# Fitting a helical minibinder to a cyclophilin-like domain

A proline sits in a loop at this binding site, beside strands rich in isoleucine and alanine. The target is a cyclophilin-like domain-containing protein from Chitinophagaceae, possibly just one domain of it, and a 70-residue minibinder meets it with two helices and the loop between them. Every structure and binding outcome here comes from computation, not from experiment.

Target sequence: MNLNPTKVSAVLCLLTIAACRKSDDNNTSAGKGGNTAVIAKMAHHNISKNIINGTVYIKYNSLDAPANDTYDDSIACQIINEVPIAAFPSLKKGDYYFFARGYDTSFAASVVGGTPYTISDNSTQVDTLAVAVDEKR

Starting binder sequence: SEEEEEAKREAYQIYRLLVIKALKSFKKGEVSKSEARKMLKFLEERNPAIAEVVKEVREEVEAAEEEEEQ

Backbone model:
């Protein structure tokens, strides 16, 4: 027992490190339960007034569009002052991918587009996010 | 001016929508009562015109049974 005191010290250090790392995972994971509200606003060539049937999709813990087109939540836009708006209340610090789809009546075309967005802290805040869309091919 | 009044109406509608969404998130158990309380206070401070909507929603949040760790 007295011959290997270093071995015991190393084990104690490892346990301490593991406990600290578990704490951080819960605080940095994207998703609901945080302090940021995001107002997603759709625009086609910086013009919002002709977009109808808008829906904004959100992917947690990703800065890229999911390959299988599977999102964690979606919100149908409400038209406020001629702008299609989806409000995501209570998001945590983390990485997100926002994807919007709709129909632009002035172009007579379906429009889609997505943007990554990172919420960098857990302070209480309201962020406005422009989701640019373009005609579907 | 007309632009200023449009901007106020837009902000009122957006913040009212955020208040309603905060209540829905709380009722679904996605946020705690404490988190809902903080967001409602913040929204009202940012746009005092929504004070009556916030008052009604705050009453619902405070009356609801909080999820317990047991």
């Amino acid at each position: 027992m007295n011959l290997n005191p270093t071995k015991v010290s190393a084990v104690l250090c490892l346990l301490t490190i593991a406990a600290c790392r578990k704490s951080d995972d819960n605080n940095t994971s994207a998703g609901k339960g945080g302090n940021t509200a995001v107002i997603a606003k759709m625009a086609h060539h910086n013009i919002s007034k002709n977009i109808i049937n808008g829906t904004v999709y959100i992917k947690y813990n990703s800065l890229d569009a999911p390959a299988n087109d599977t999102y964690d939540d979606s919100i149908a836009c409400q038209i406020i002052n001629e702008v299609p708006i989806a409000a995501f209340p209570s998001l945590k610090k983390g990485d997100y991918y926002f994807f919007a789809r709709g129909y632009d009546t002035s172009f007579a075309a379906s429009v889609v587009g997505g943007t990554p967005y990172t919420i960098s802290d857990n302070s209480t805040q309201v962020d406005t996010l422009a989701v640019a869309v373009d005609e579907k091919r | 001016s007309e632009e200023e009044e449009e901007a106020k109406r837009e902000a009122y509608q957006i913040y009212r929508l955020l208040v309603i969404k905060a209540l829905k998130s709380f009722k679904k158990g996605e946020v705690s009562k404490s988190e809902a309380r903080k967001m409602l206070k913040f929204l009202e401070e940012r746009n005092p015109a929504i004070a009556e909507v916030v008052k009604e929603v705050r009453e619902e949040v405070e009356a609801a049974e909080e999820e317990e760790e047991q």

All substitutions are in the binder. Each trial is compared with the parent, the best design up to that point.

## The connecting loop and its flanking helices

Trial 1. In the binder's loop, Glu30 forms a salt bridge with target Lys32, and Val31 rests against target Gly33. What follows from Glu30→Lys and Val31→Pro?

Prediction: Computed binding goes down sharply, and no reliable pose emerges. Lysine may repel target Lys32, or proline may distort the loop; the trial cannot separate the two.

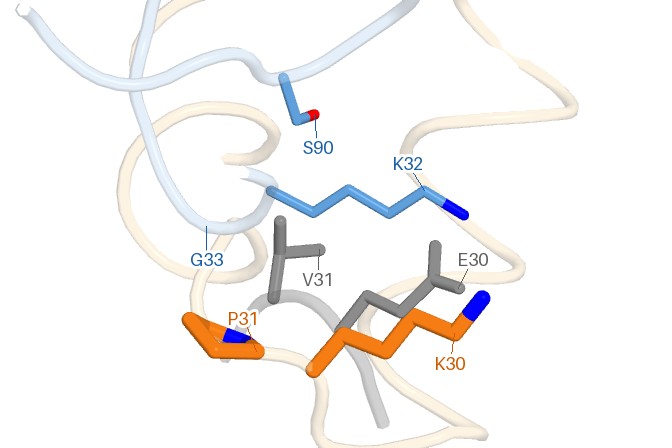
Glu30→Lys and Val31→Pro near target Lys32, Gly33 and Ser90, with old side chains gray, new ones orange and target residues blue. Dashes in these pictures mark polar contacts in a single prediction; the text follows the consensus of the predictions, so the two can differ.

Trial 2. Leu17, on the first helix, touches target Gln78 and Ala87, while Val31 meets target Gly33. How do Leu17→Phe and Val31→Tyr fare?

Prediction: The variant scores far below the parent and cannot be placed with confidence. Either aromatic ring may be too bulky for its site.

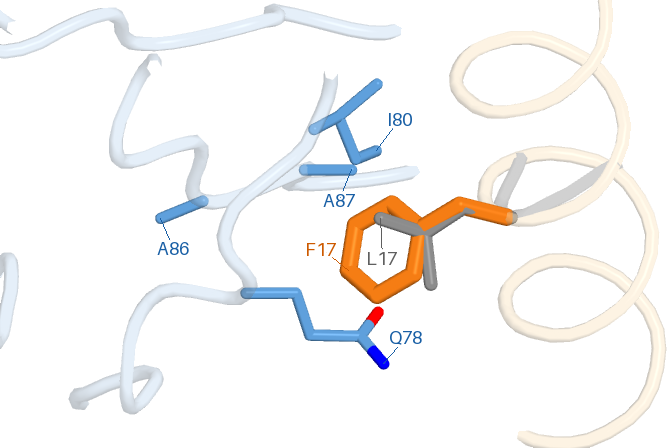
Leu17→Phe beside target Gln78, Ile80 and Ala87.

Trial 3. Glu30 pairs with target Lys32, and Leu43, on the second helix, only grazes target Val126. What do Glu30→Trp and Leu43→Ile do?

Prediction: They are predicted to destabilize the complex severely, leaving its geometry uncertain. Loss of the salt bridge, shared with trial 1, is a plausible cause.

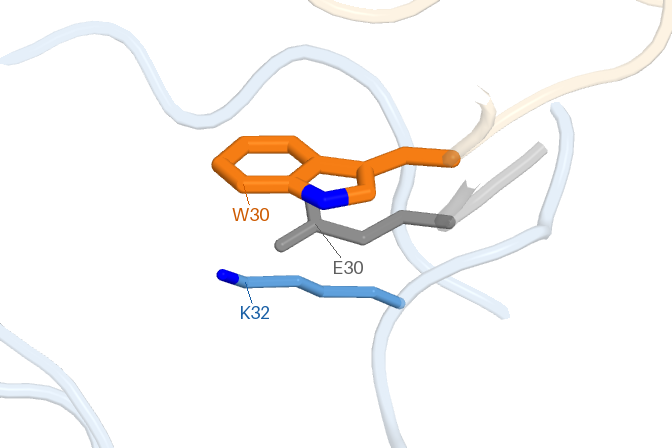
Glu30→Trp next to target Lys32.

## The helix faces over the target's strands

Trial 4. On the second helix, Met39 contacts target Asn35 and Thr124, and Phe42 covers target Thr124, Gln125 and Val126. What happens with Met39→Lys and Phe42→Glu?

Prediction: Computed binding goes far down, with no dependable pose. Both substitutions put a charge where a nonpolar side chain lay against the target, and stripping water from those charges is probably costly.

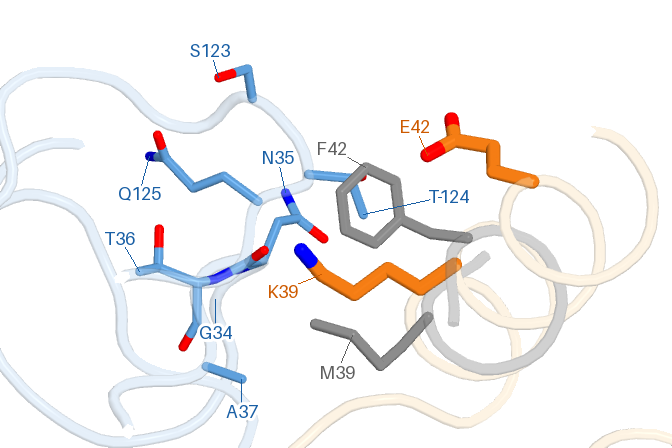
Met39→Lys and Phe42→Glu near target Asn35, Ala37, Thr124 and Gln125.

Trial 5. Ala22, on the first helix, scarcely reaches target Pro89, and Phe42 lies across target Thr124 to Val126. What is the effect of Ala22→Leu and Phe42→Leu?

Prediction: The pair is predicted to stabilize the complex greatly, and both substitutions are carried forward. Leu22 sits against target Pro89, while Leu42 keeps all three of the ring's partners. Binder Met39 gains target Thr36 and Ala37, and binder Glu6 gains target Asn81, though binder Leu18 loses target Val126. A longer side chain at one site and a smaller one at the other may let the helices seat better.

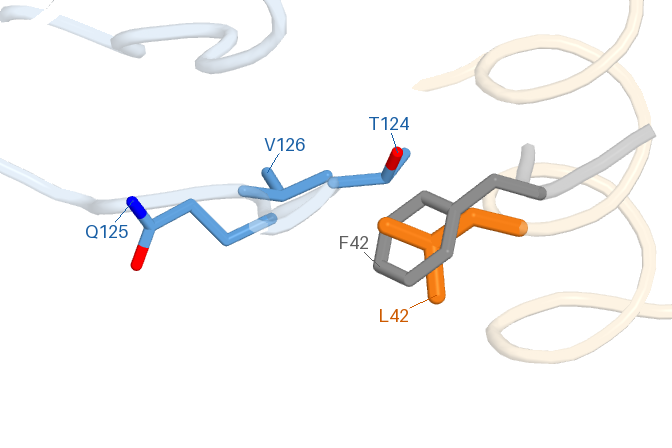
Phe42→Leu with target Thr124, Gln125 and Val126.

Trial 6. On the first helix, Ile14 now touches target Ile39 and Ile80, and Leu17 touches target Ala87. Where do Ile14→Arg and Leu17→Phe leave the design?

Prediction: It scores far below the parent and lacks a trustworthy pose. Arginine probably suits a patch of isoleucines poorly, although the phenylalanine, also present in trial 2, may share the blame.

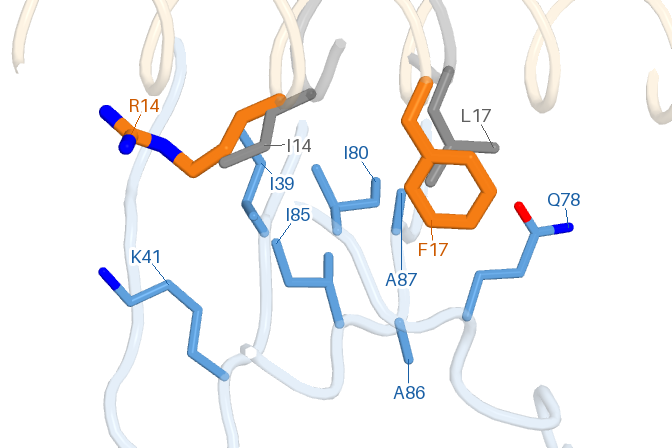
Ile14→Arg and Leu17→Phe among target Ile39, Lys41, Ile80, Ile85 and Ala87.

Trial 7. Glu10, on the first helix, makes a salt bridge to target Lys41 and a hydrogen bond to target Asn81. Met39 lies against target Thr36, Ala37 and Thr124. What comes of Glu10→Thr and Met39→Thr?

Prediction: Computed binding goes down. Thr10 keeps the hydrogen bond but not the salt bridge, and Thr39 merely brushes target Gly34, Asn35 and Pro89. Both the missing charge and the shorter reach could contribute.

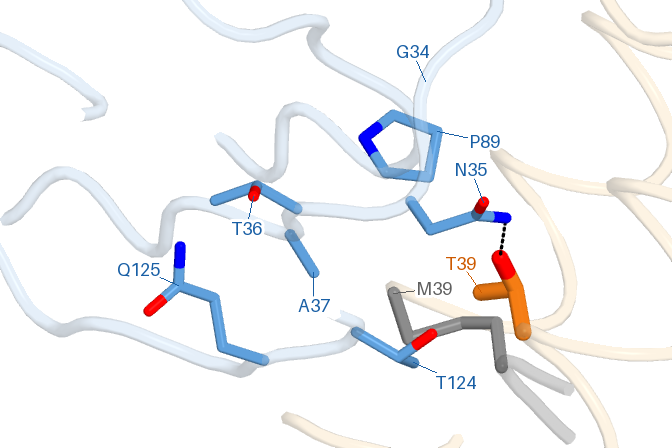
Met39→Thr near target Asn35, Thr36, Ala37 and Thr124.

Trial 8. On the first helix, Leu18 contacts target Ala37, Ile39 and Pro89, whereas Val19 has no consistent target partner. How does the complex respond to Leu18→Val and Val19→Ala?

Prediction: Computed binding goes up, and the variant becomes the parent. Val18 retains only target Ile39, and Ala19 still has no regular contact. The contacts do not explain the gain.

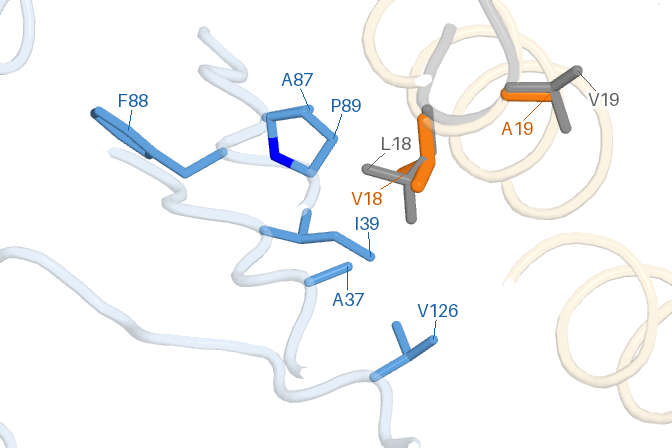
Leu18→Val and Val19→Ala with target Ala37, Ile39 and Pro89.

## Around target Pro89, Ile80 and Thr124

Trial 9. Lys21, on the first helix, leans on target Pro89, and Leu43 just reaches target Val126. What do Lys21→Leu and Leu43→Met bring?

Prediction: The design scores far below the parent. Leu21 touches target Ala87 as well as Pro89, while Met43 makes no lasting contact. These small shifts leave so large a drop unexplained.

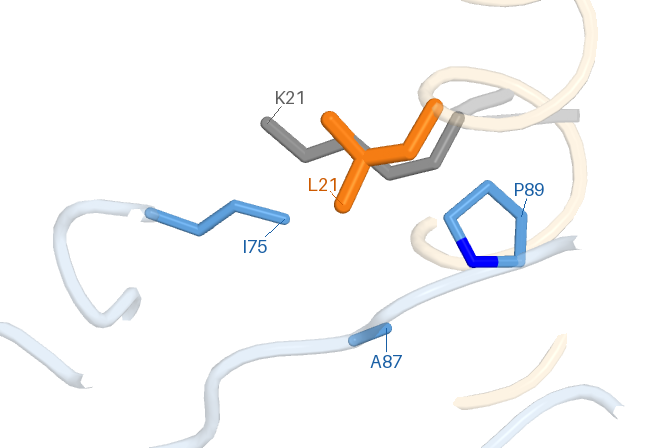
Lys21→Leu beside target Ile75, Ala87 and Pro89.

Trial 10. On the first helix, Gln13 rests on target Ile80 and Tyr15 skims target Val126. How do Gln13→Lys and Tyr15→Val compare with the parent?

Prediction: They are predicted to destabilize the complex strongly, and no clear pose remains. A charge beside target Ile80 may be unfavorable, or removing the tyrosine ring may loosen the binder's own packing.

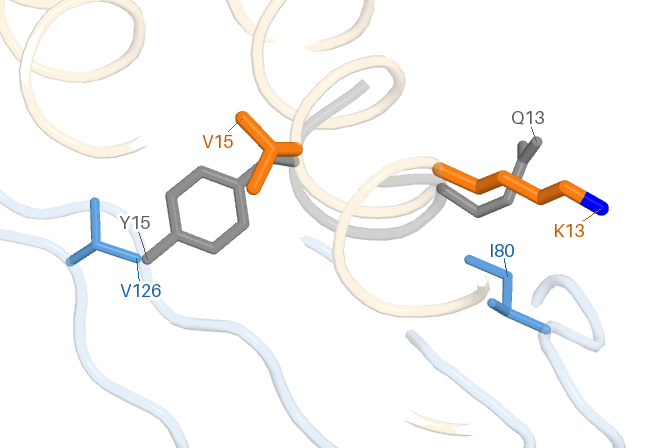
Gln13→Lys and Tyr15→Val with target Ile80 and Val126.

Trial 11. On the second helix, Lys38 lightly touches target Thr124, and Leu42 contacts target Thr124 and Gln125. What results from Lys38→Tyr and Leu42→Val?

Prediction: Computed binding goes down steeply, and the binder docks differently. Tyr38 lies against target Gln78, Ile80, Ile85 and Ala87, hydrogen-bonding to the Ala87 backbone, while Val42 meets target Ala87 and Pro89. The second helix thus takes surface that the first had covered, probably at the expense of the original interface.

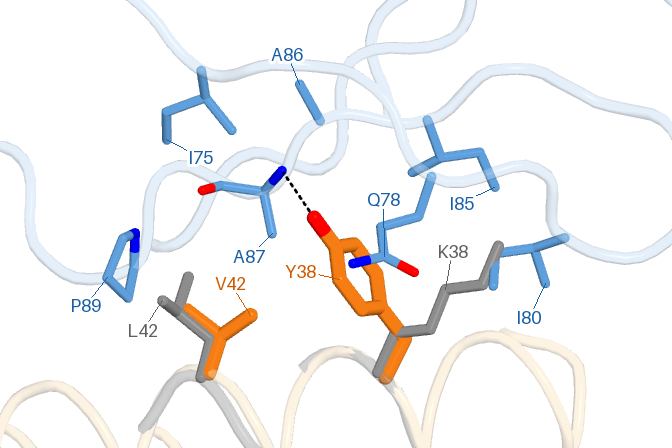
Lys38→Tyr and Leu42→Val near target Gln78, Ile80, Ala87 and Pro89, with the parent overlaid on the variant's pose.

Trial 12. Glu10 engages target Lys41 and Asn81, while Lys38 hardly touches target Thr124. What changes with Glu10→Ile and Lys38→Glu?

Prediction: This variant scores below the parent. Ile10 still touches target Asn81 but forms neither the hydrogen bond nor the salt bridge, and Glu38 remains marginal. The lost polar interactions are the likelier cause, consistent with trial 7.

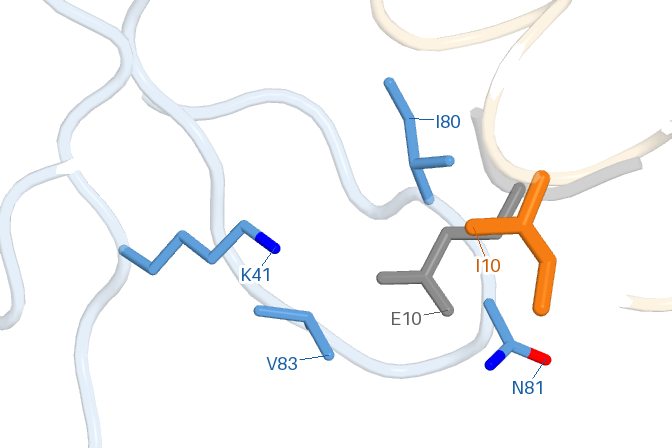
Glu10→Ile near target Lys41, Ile80 and Asn81.

Trial 13. Leu17 now contacts target Ile80 and Ala87, and Lys21 contacts target Pro89. What is the outcome of Leu17→Phe and Lys21→Phe?

Prediction: The two rings are predicted to destabilize the complex greatly. Phe17 reaches target Gln78, Ile80, Ile85 and Ala87, and Phe21 reaches target Ile75 and Pro89, but a backbone hydrogen bond between binder Glu30 and target Gly33 disappears. The added bulk may keep the binder from seating well despite the extra contacts.

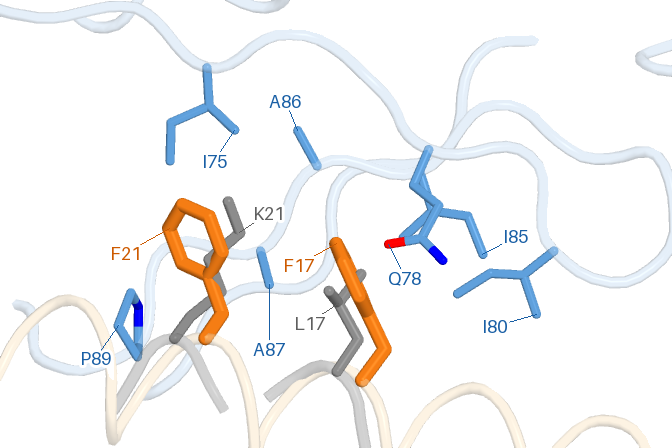
Leu17→Phe and Lys21→Phe among target Ile75, Ile80, Ile85, Ala87 and Pro89.

Trial 14. Lys21 lies against target Pro89, and Glu35, on the second helix, grazes target Gly33, Gly34 and Asn35. What follows from Lys21→Asn and Glu35→Thr?

Prediction: The variant scores above the parent and replaces it. Asn21 keeps target Pro89 and hydrogen-bonds to the backbone of target Ala87, while Thr35 stays peripheral. Binder Tyr15, Val18 and Met39 gain target Val126, Pro89 and Asn35, respectively. The new bond and packing may outweigh two lost hydrogen bonds, from binder Glu30 and Arg46 to the backbone at target Gly33 and Val126.

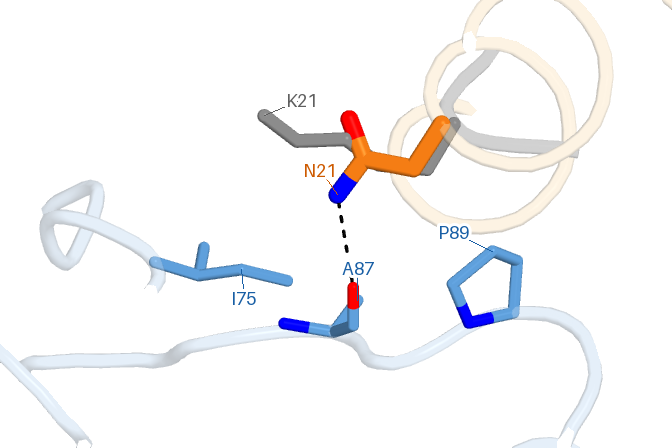
Lys21→Asn beside target Ile75, Ala87 and Pro89.

## Near target Ser90

Trial 15. Met39 spans target Asn35, Thr36, Ala37 and Thr124, while Ala49, in a binder loop, has no regular target contact. How do Met39→His and Ala49→Asp fare?

Prediction: Computed binding goes down. His39 trades target Ala37 and Thr124 for Ser90, bonding to its backbone, and Asp49 stays off the interface. Elsewhere, binder Ser25 hydrogen-bonds to target Lys32, binder Val18 swaps target Ile39 for Ala37, binder Leu42 loses target Val126, and binder Glu30 nears the like-charged target Asp73. Poorer nonpolar packing and repulsion may outweigh the new bonds.

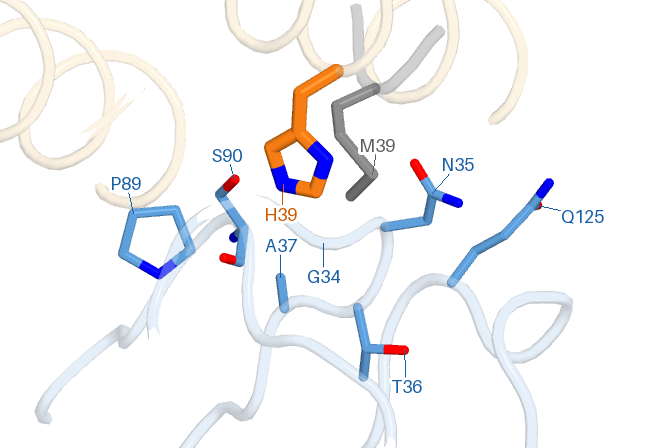
Met39→His near target Asn35, Thr36, Ala37 and Ser90.

Trial 16. Gln13 touches target Ile80, and Val31 now touches target Ser90. What do Gln13→Phe and Val31→Ile do?

Prediction: Computed binding is essentially unchanged, so the parent stays. Phe13 keeps target Ile80, and Ile31 meets target Gly33 as well as Ser90. Both sites seem to tolerate these uncharged replacements, unless their effects cancel.

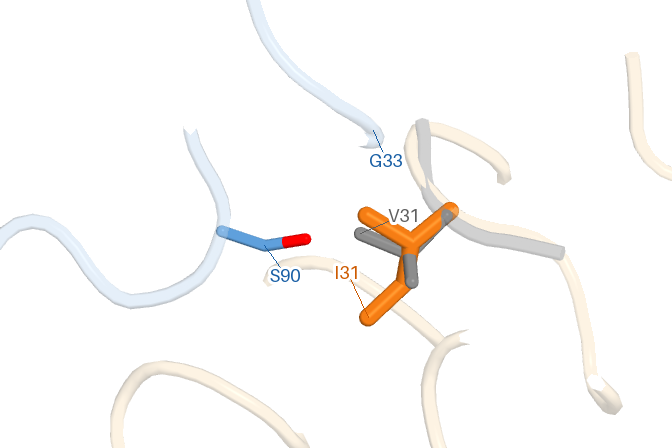
Val31→Ile with target Gly33 and Ser90.

## The whole interface

The best design comes from trial 14 and scores far above the start, with a confidently predicted interface. It carries Leu18→Val, Val19→Ala, Lys21→Asn, Ala22→Leu, Glu35→Thr and Phe42→Leu.

Final binder sequence: SEEEEEAKREAYQIYRLVAINLLKSFKKGEVSKSTARKMLKLLEERNPAIAEVVKEVREEVEAAEEEEEQ

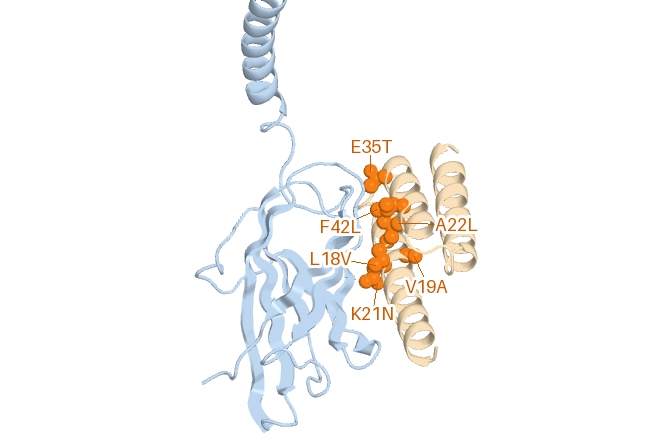
The final complex, with the target pale blue, the binder pale orange and side chains that differ from the start as orange spheres.

Because the substitutions come in pairs, preferences at single positions are inferences. On the binder's first helix, the predictions favor aliphatic side chains: Ile14, Leu17 and Val18 over the patch formed by target Ile39, Ile80, Ile85 and Ala87, and Leu22 against target Pro89. On the second helix, they favor flexible Met39 across target Asn35 to Ala37, and Leu42 along target Thr124 to Val126.

Among polar residues, they favor binder Asn21 bonding to the target Ala87 backbone, binder Glu30 paired with target Lys32, and binder Glu10 bonding to target Asn81, although its salt bridge to target Lys41 is not among the final contacts.

The predictions disfavor designs that remove either of those glutamates, replace Met39, or put a charge at binder position 14 or 42. The same holds for phenylalanine at 17, leucine or phenylalanine at 21, and proline or tyrosine at 31. Overall, they favor moderately sized nonpolar side chains and well-placed polar groups over added bulk.